# Tuning an Antibody Fv Against a Paired Amphipathic Helix

The starting design is an antibody Fv set against the helices and N-terminal loop of a paired amphipathic helix protein from Agaricineae, possibly just one domain of it. All structures and outcomes here are computed predictions, not assay results.

Target: MLHLNRDEAVSFVDNVRYSFEQDPGKYDRFLDIMKDLKANVIDPGDVIVQIAALFNGHPSLAREFNAFLPPGYRLHPTGEGPSSCIILYTPEGNTVYPRDYARRGSRS

Starting design: VH: QVQLQESGPGLVKPSQTLSLTCSFSGFSLTDSITQVGWIRQPSGKGLEWLAHIDWRGSKTYNPSLKSRLTISKDTSKNQVSLKITSVTAADTAVYFCARSYYFFDFIDSWGQGTLVTVSS VL: DIQMTQSTSSLSASVGDRVTITCRASQSIGNRLNWYQQKPGKAVKLLIYWADYLDSGVPSRFSGSGSGTDYTLTISSLQQEDFATYFCQQDSSSSQTFGQGTKLEIK

Numbering is sequential along each chain. Binder residues are marked heavy or light, and all others belong to the target.

Heavy CDR-H3 fills the center of the site. Heavy Phe103 rests on Val13, Leu31 and Met34, while heavy Asp105 and heavy Asp108 form salt bridges with Lys38 and Arg6, respectively. Light CDR-L2 lies along the target's N-terminus. Each round alters the template, meaning the best design so far.

## Round 1

Heavy Y102I, light Y49A and light S92F come together. Heavy Tyr102 lies against Lys35, light Tyr49 against Arg6 with a hydrogen bond to its backbone, and light Ser92 grazes Lys38.

The variant's predicted grip is far looser than before. No reliable bound structure emerges, so blaming the lost tyrosine contacts is only a guess.

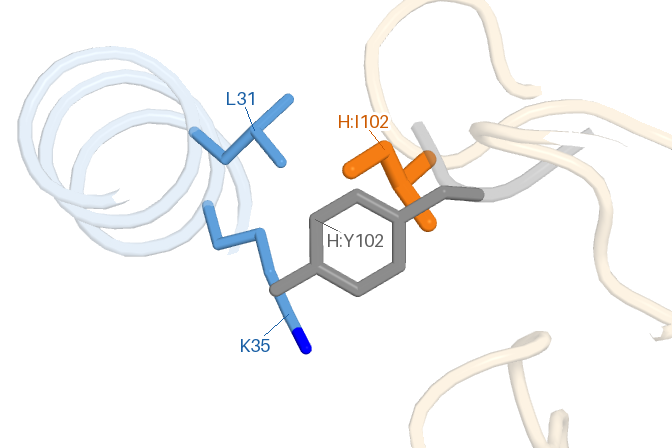
Heavy Y102I is shown near Leu31 and Lys35, with the old side chain gray, the new one orange and target residues blue. Dashes in these pictures mark polar contacts in a single prediction; the text goes by what most predictions agree on, which may be fewer bonds.

## Round 2

Heavy D105Y replaces a salt-bridge partner of Lys38, and light S92D changes the serine grazing that lysine.

According to the prediction, the pair makes the binder much worse at holding the target. Its placement is uncertain, but the new aspartate apparently cannot make up for the one removed.

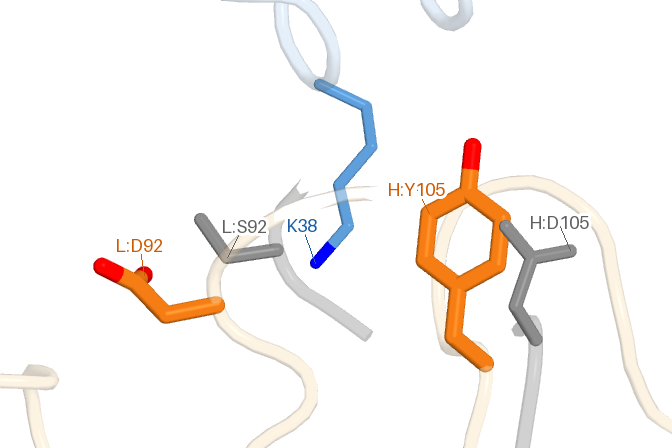
Heavy D105Y and light S92D are shown with Lys38.

## Round 3

Light S92L alone exchanges the serine beside Lys38 for a larger, nonpolar residue.

In the model, this binder outperforms the template and replaces it. Leucine also only brushes Lys38, so the contacts do not explain the gain.

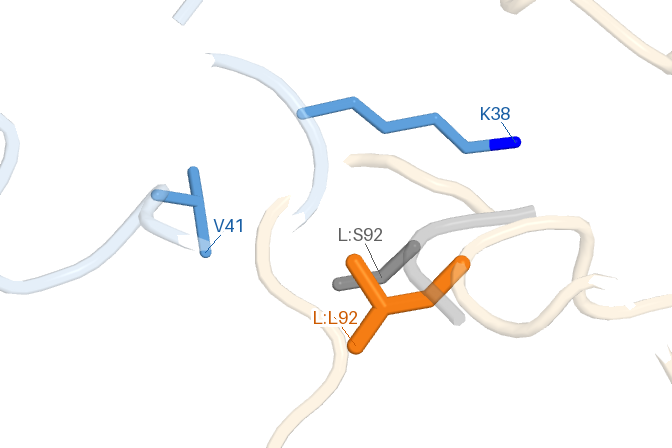
Light S92L is shown with Lys38 and Val41.

## Round 4

Light R32N removes an arginine lying against Lys38, and light S94D alters a serine with no stable target contact.

Predicted affinity rises above the template's, and both swaps are kept. Light Asn32 barely reaches Lys38, light Asp94 forms a salt bridge with Lys35, and heavy Ile33 gains Val10. Less repulsion and a new charge pair plausibly suit these lysines, though neither swap is tested alone.

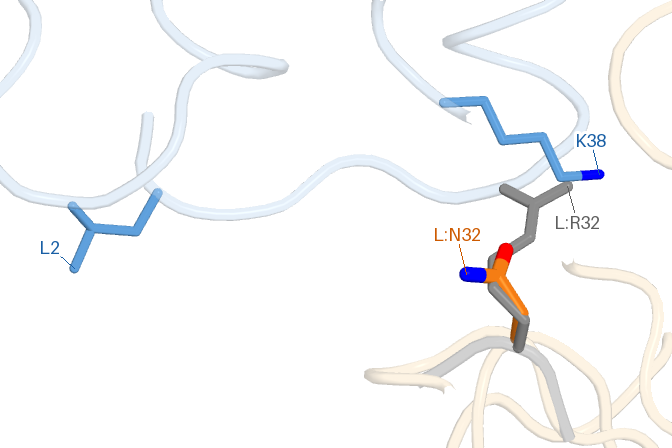
Light R32N is shown with Leu2 and Lys38.

## Round 5

The swaps are heavy S32V, light W50Q and light L92E. Heavy Ser32 hydrogen-bonds to Tyr27, light Trp50 covers Asn5 and Arg6, and light Leu92 brushes Lys38.

Computed association is disfavored relative to the template. Heavy Val32 meets Val13 and Asp14, light Gln50 hydrogen-bonds to the Leu4 backbone, and light Glu92 to Asn40. These contacts may not repay the lost Tyr27 bond and aromatic surface.

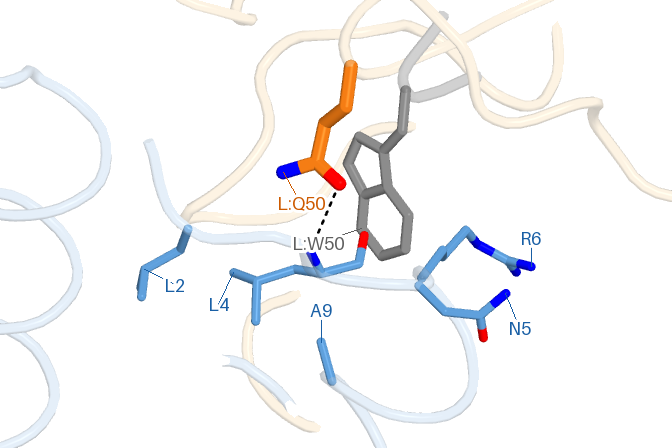
Light W50Q is shown with Leu2, Leu4, Asn5, Arg6 and Ala9.

## Round 6

Heavy S32L, heavy Y101F and light Y49D each remove a hydroxyl. The old residues contact, in order, Tyr27, the Arg6–Val10 patch, and Arg6.

The modelled grip is far looser, and no dependable pose is found. Lost hydrogen bonds may contribute, but the three effects cannot be separated.

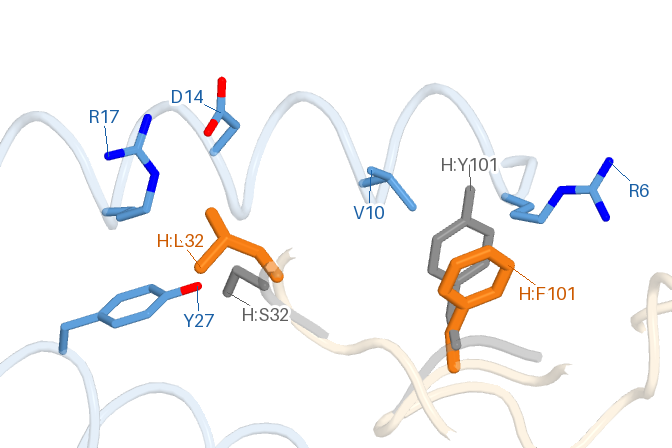
Heavy S32L and heavy Y101F are shown with Arg6, Val10, Asp14, Arg17 and Tyr27.

## Round 7

Heavy Y102W enlarges a residue that rests on Lys35 and shares a backbone hydrogen bond with it. Light N32R restores arginine where asparagine skims Lys38.

The prediction makes this binder worse at holding the target. Heavy Trp102 shifts to Leu31 and Met34, heavy Phe103 loses Val13 and Leu31, and light Arg32 again crowds Lys38. Disturbed packing, charge repulsion or both could be responsible.

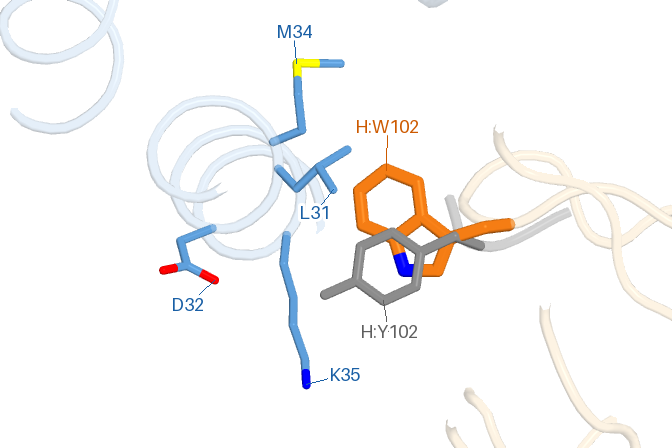
Heavy Y102W is shown with Leu31, Asp32, Met34 and Lys35.

## Round 8

Heavy Y101Q replaces the ring on Arg6 and Val10. Light Y53N replaces one that lies along His3, Leu4 and Asn5, hydrogen-bonding to the first two.

The binder is predicted to underperform the template. Both amides scarcely reach the target, suggesting that they are too small to stand in for the rings, even though heavy Arg56 gains a salt bridge with Asp32.

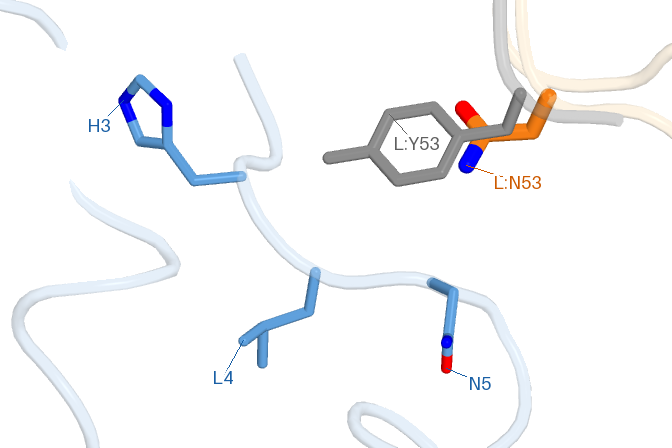
Light Y53N is shown with His3, Leu4 and Asn5.

## Round 9

Heavy W55Y accompanies light D91E and light L92Y. Heavy Trp55 leans on Leu31, light Asp91 has a backbone hydrogen bond with Lys38, and light Leu92 brushes that lysine.

Expected affinity sinks far below the template's. Yet heavy Tyr55 keeps Leu31, light Glu91 adds a salt bridge with Lys38, and light Tyr92 grazes Lys38 and Ala39. The contacts leave the loss unexplained.

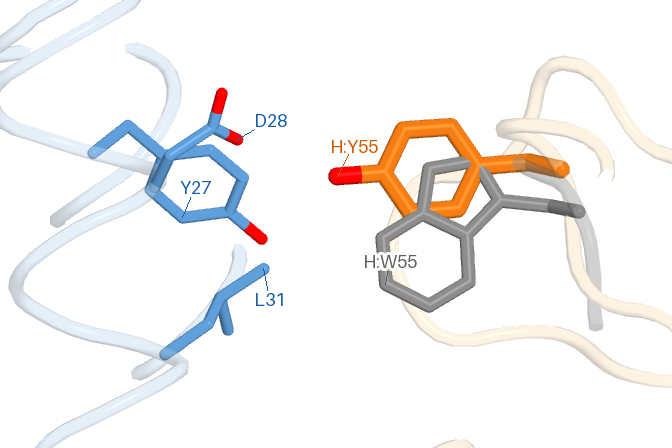
Heavy W55Y is shown with Tyr27, Asp28 and Leu31.

## Round 10

Heavy I33A trims a side chain touching Val10 and Val13, while light D91E lengthens the acid at Lys38.

Modelled association is strongly disfavored relative to the template. Heavy Ala33 trades both valines for Leu31, and light Glu91 again pairs with Lys38. Lost nonpolar packing may matter, though two large setbacks sharing light D91E also cast suspicion on the longer acid.

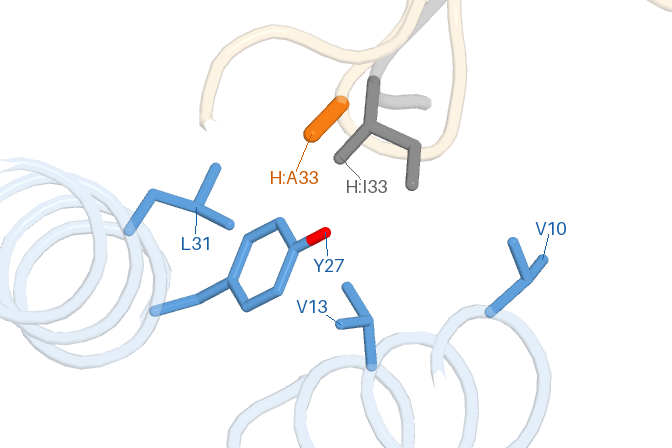
Heavy I33A is shown with Val10, Val13, Tyr27 and Leu31.

## Round 11

Heavy Y101R and heavy Y102L replace neighboring rings, the first on Arg6 and Val10, the second on Lys35.

The computed grip is looser than before. Heavy Arg101 brings positive charge near Arg6, and heavy Leu102 only skims Leu31. Repulsion and thinner packing are both reasonable explanations.

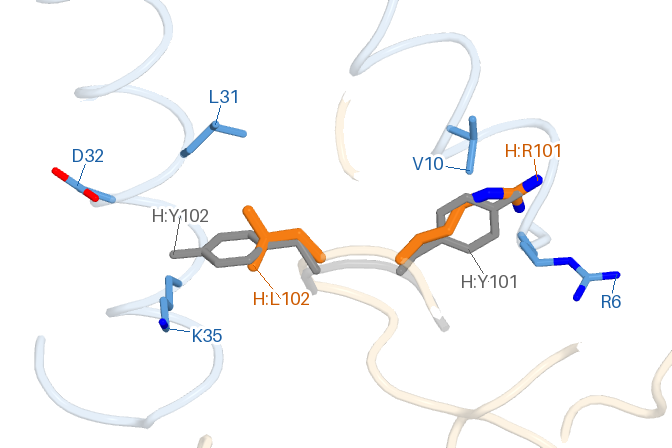
Heavy Y101R and heavy Y102L are shown with Arg6, Val10, Leu31, Asp32 and Lys35.

## Round 12

Heavy F104H changes the ring that sits on Ala9.

According to the prediction, the swap leaves the binder worse at holding the target. Histidine makes only glancing contact with Arg6 and Lys38, and light Tyr53 loses its bond to the Leu4 backbone. A polar ring probably suits the nonpolar surface around Ala9 poorly.

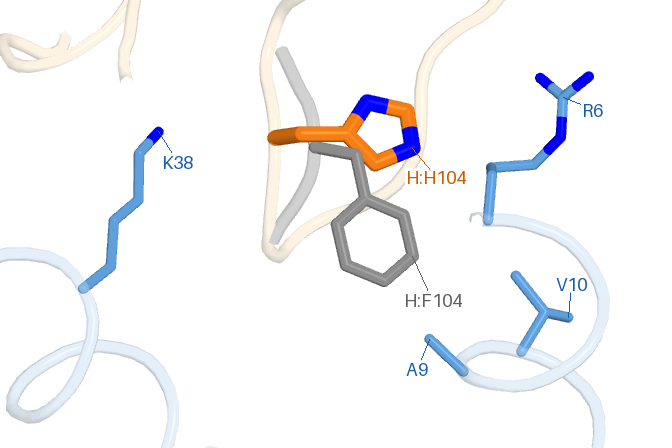
Heavy F104H is shown with Arg6, Ala9, Val10 and Lys38.

## Round 13

Heavy Y101A, on its own, reduces the tyrosine on Arg6 and Val10 to a methyl side chain.

This binder underperforms the template in the model. Alanine makes no lasting contact and nothing else shifts, implying that the tyrosine's own packing supports the interface.

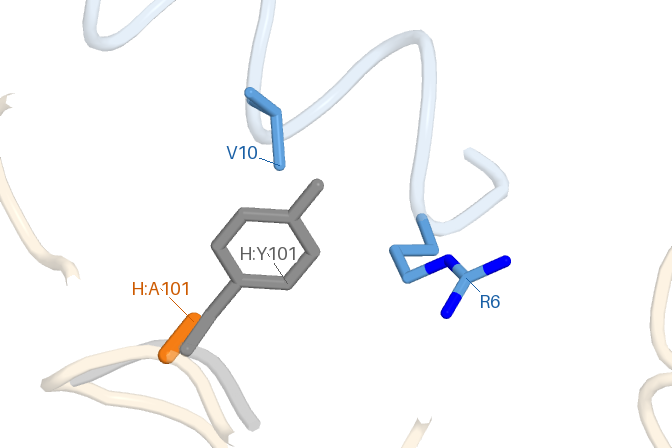
Heavy Y101A is shown with Arg6 and Val10.

## Round 14

Heavy F106W widens a ring that touches Arg6.

Predicted affinity rises, and the variant becomes the template. Tryptophan spans Arg6 and Val10, heavy Phe104 gains Val13 and Phe68, and heavy Phe103 gains Lys35. Fuller central packing seems to outweigh contacts lost by heavy Ile33 and light Trp50.

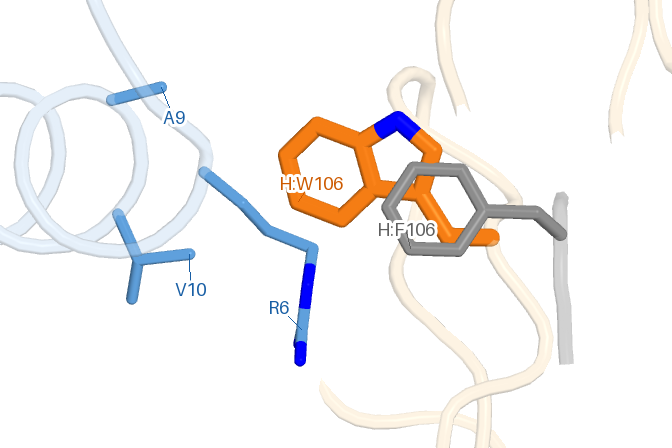
Heavy F106W is shown with Arg6, Ala9 and Val10.

## Round 15

Light Y49W enlarges the framework tyrosine that touches Asn5 and Arg6 and bonds to the Arg6 backbone. Light D91Y replaces an aspartate that now forms a salt bridge with Lys38.

Computed association is strongly disfavored relative to the template. Light Trp49 moves to Leu4, light Tyr91 merely leans on Lys38, and heavy CDR-H3 loses contacts with Val10 and Leu31. Added bulk appears a poor substitute for the polar bonds.

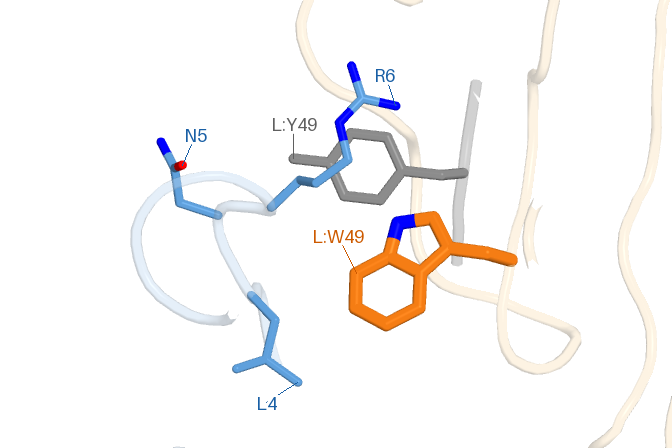
Light Y49W is shown with Leu4, Asn5 and Arg6.

## Round 16

Heavy T60N, heavy F104L and heavy W106F come together. Heavy Thr60 makes no stable target contact, and heavy Trp106 spans Arg6 and Val10. Heavy Phe104 touches Ala9, Val10, Val13 and Phe68, with a backbone hydrogen bond to Lys38.

The predicted grip is tighter than before, and all three swaps are kept. Heavy Asn60 stays off the target, heavy Leu104 retains only Ala9, and heavy Phe106 only Arg6. Leucine preserves the nonpolar character that histidine lacks, but the reduced contacts do not explain the gain, and no single swap can be credited.

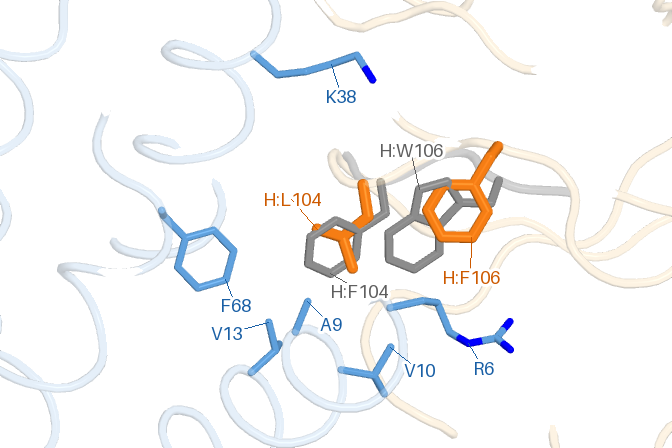
Heavy F104L and heavy W106F are shown with Arg6, Ala9, Val10, Val13, Lys38 and Phe68.

## The resulting design

The round 16 variant is the best overall, with a confidently modelled interface and predicted binding far better than the start's. It carries heavy T60N and F104L together with light R32N, S92L and S94D.

Final design: VH: QVQLQESGPGLVKPSQTLSLTCSFSGFSLTDSITQVGWIRQPSGKGLEWLAHIDWRGSKNYNPSLKSRLTISKDTSKNQVSLKITSVTAADTAVYFCARSYYFLDFIDSWGQGTLVTVSS VL: DIQMTQSTSSLSASVGDRVTITCRASQSIGNNLNWYQQKPGKAVKLLIYWADYLDSGVPSRFSGSGSGTDYTLTISSLQQEDFATYFCQQDLSDSQTFGQGTKLEIK

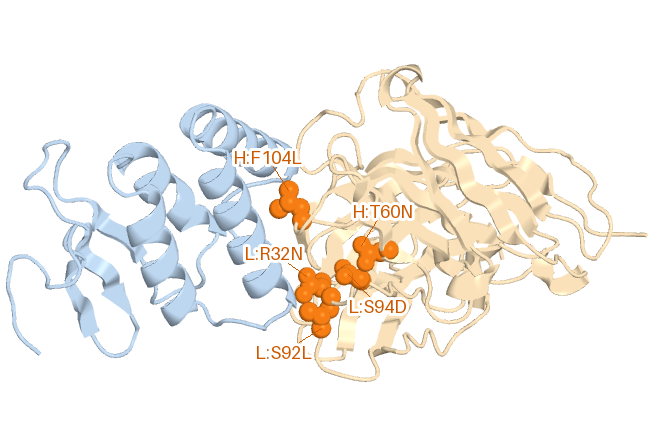
The final complex shows the target in pale blue and the binder in pale orange, with side chains that differ from the start as orange spheres.

## What this target wants

The predictions favor a nonpolar center bordered by acids. Heavy Ile33, Trp55 and Phe103 cover the surface formed by the target's Val13, Leu31 and Met34. Heavy position 101 prefers tyrosine against Arg6 and Val10, heavy 104 accepts phenylalanine or leucine, and heavy 106 accepts phenylalanine or tryptophan. Light 92 does better with leucine than serine.

Combined swaps give less direct support to the rest. Aspartates at heavy 105 and light 91 meet Lys38, one at light 94 meets Lys35, and light 32 is better left neutral. Tyrosines at heavy 102, light 49 and light 53 appear worth keeping, as do heavy Ser32 and light Trp50.

The predictions argue against placing arginine at light 32 or heavy 101, facing the target's positive charges, and against exchanging contact rings for smaller polar groups. An extra salt bridge alone is no assurance of better predicted binding.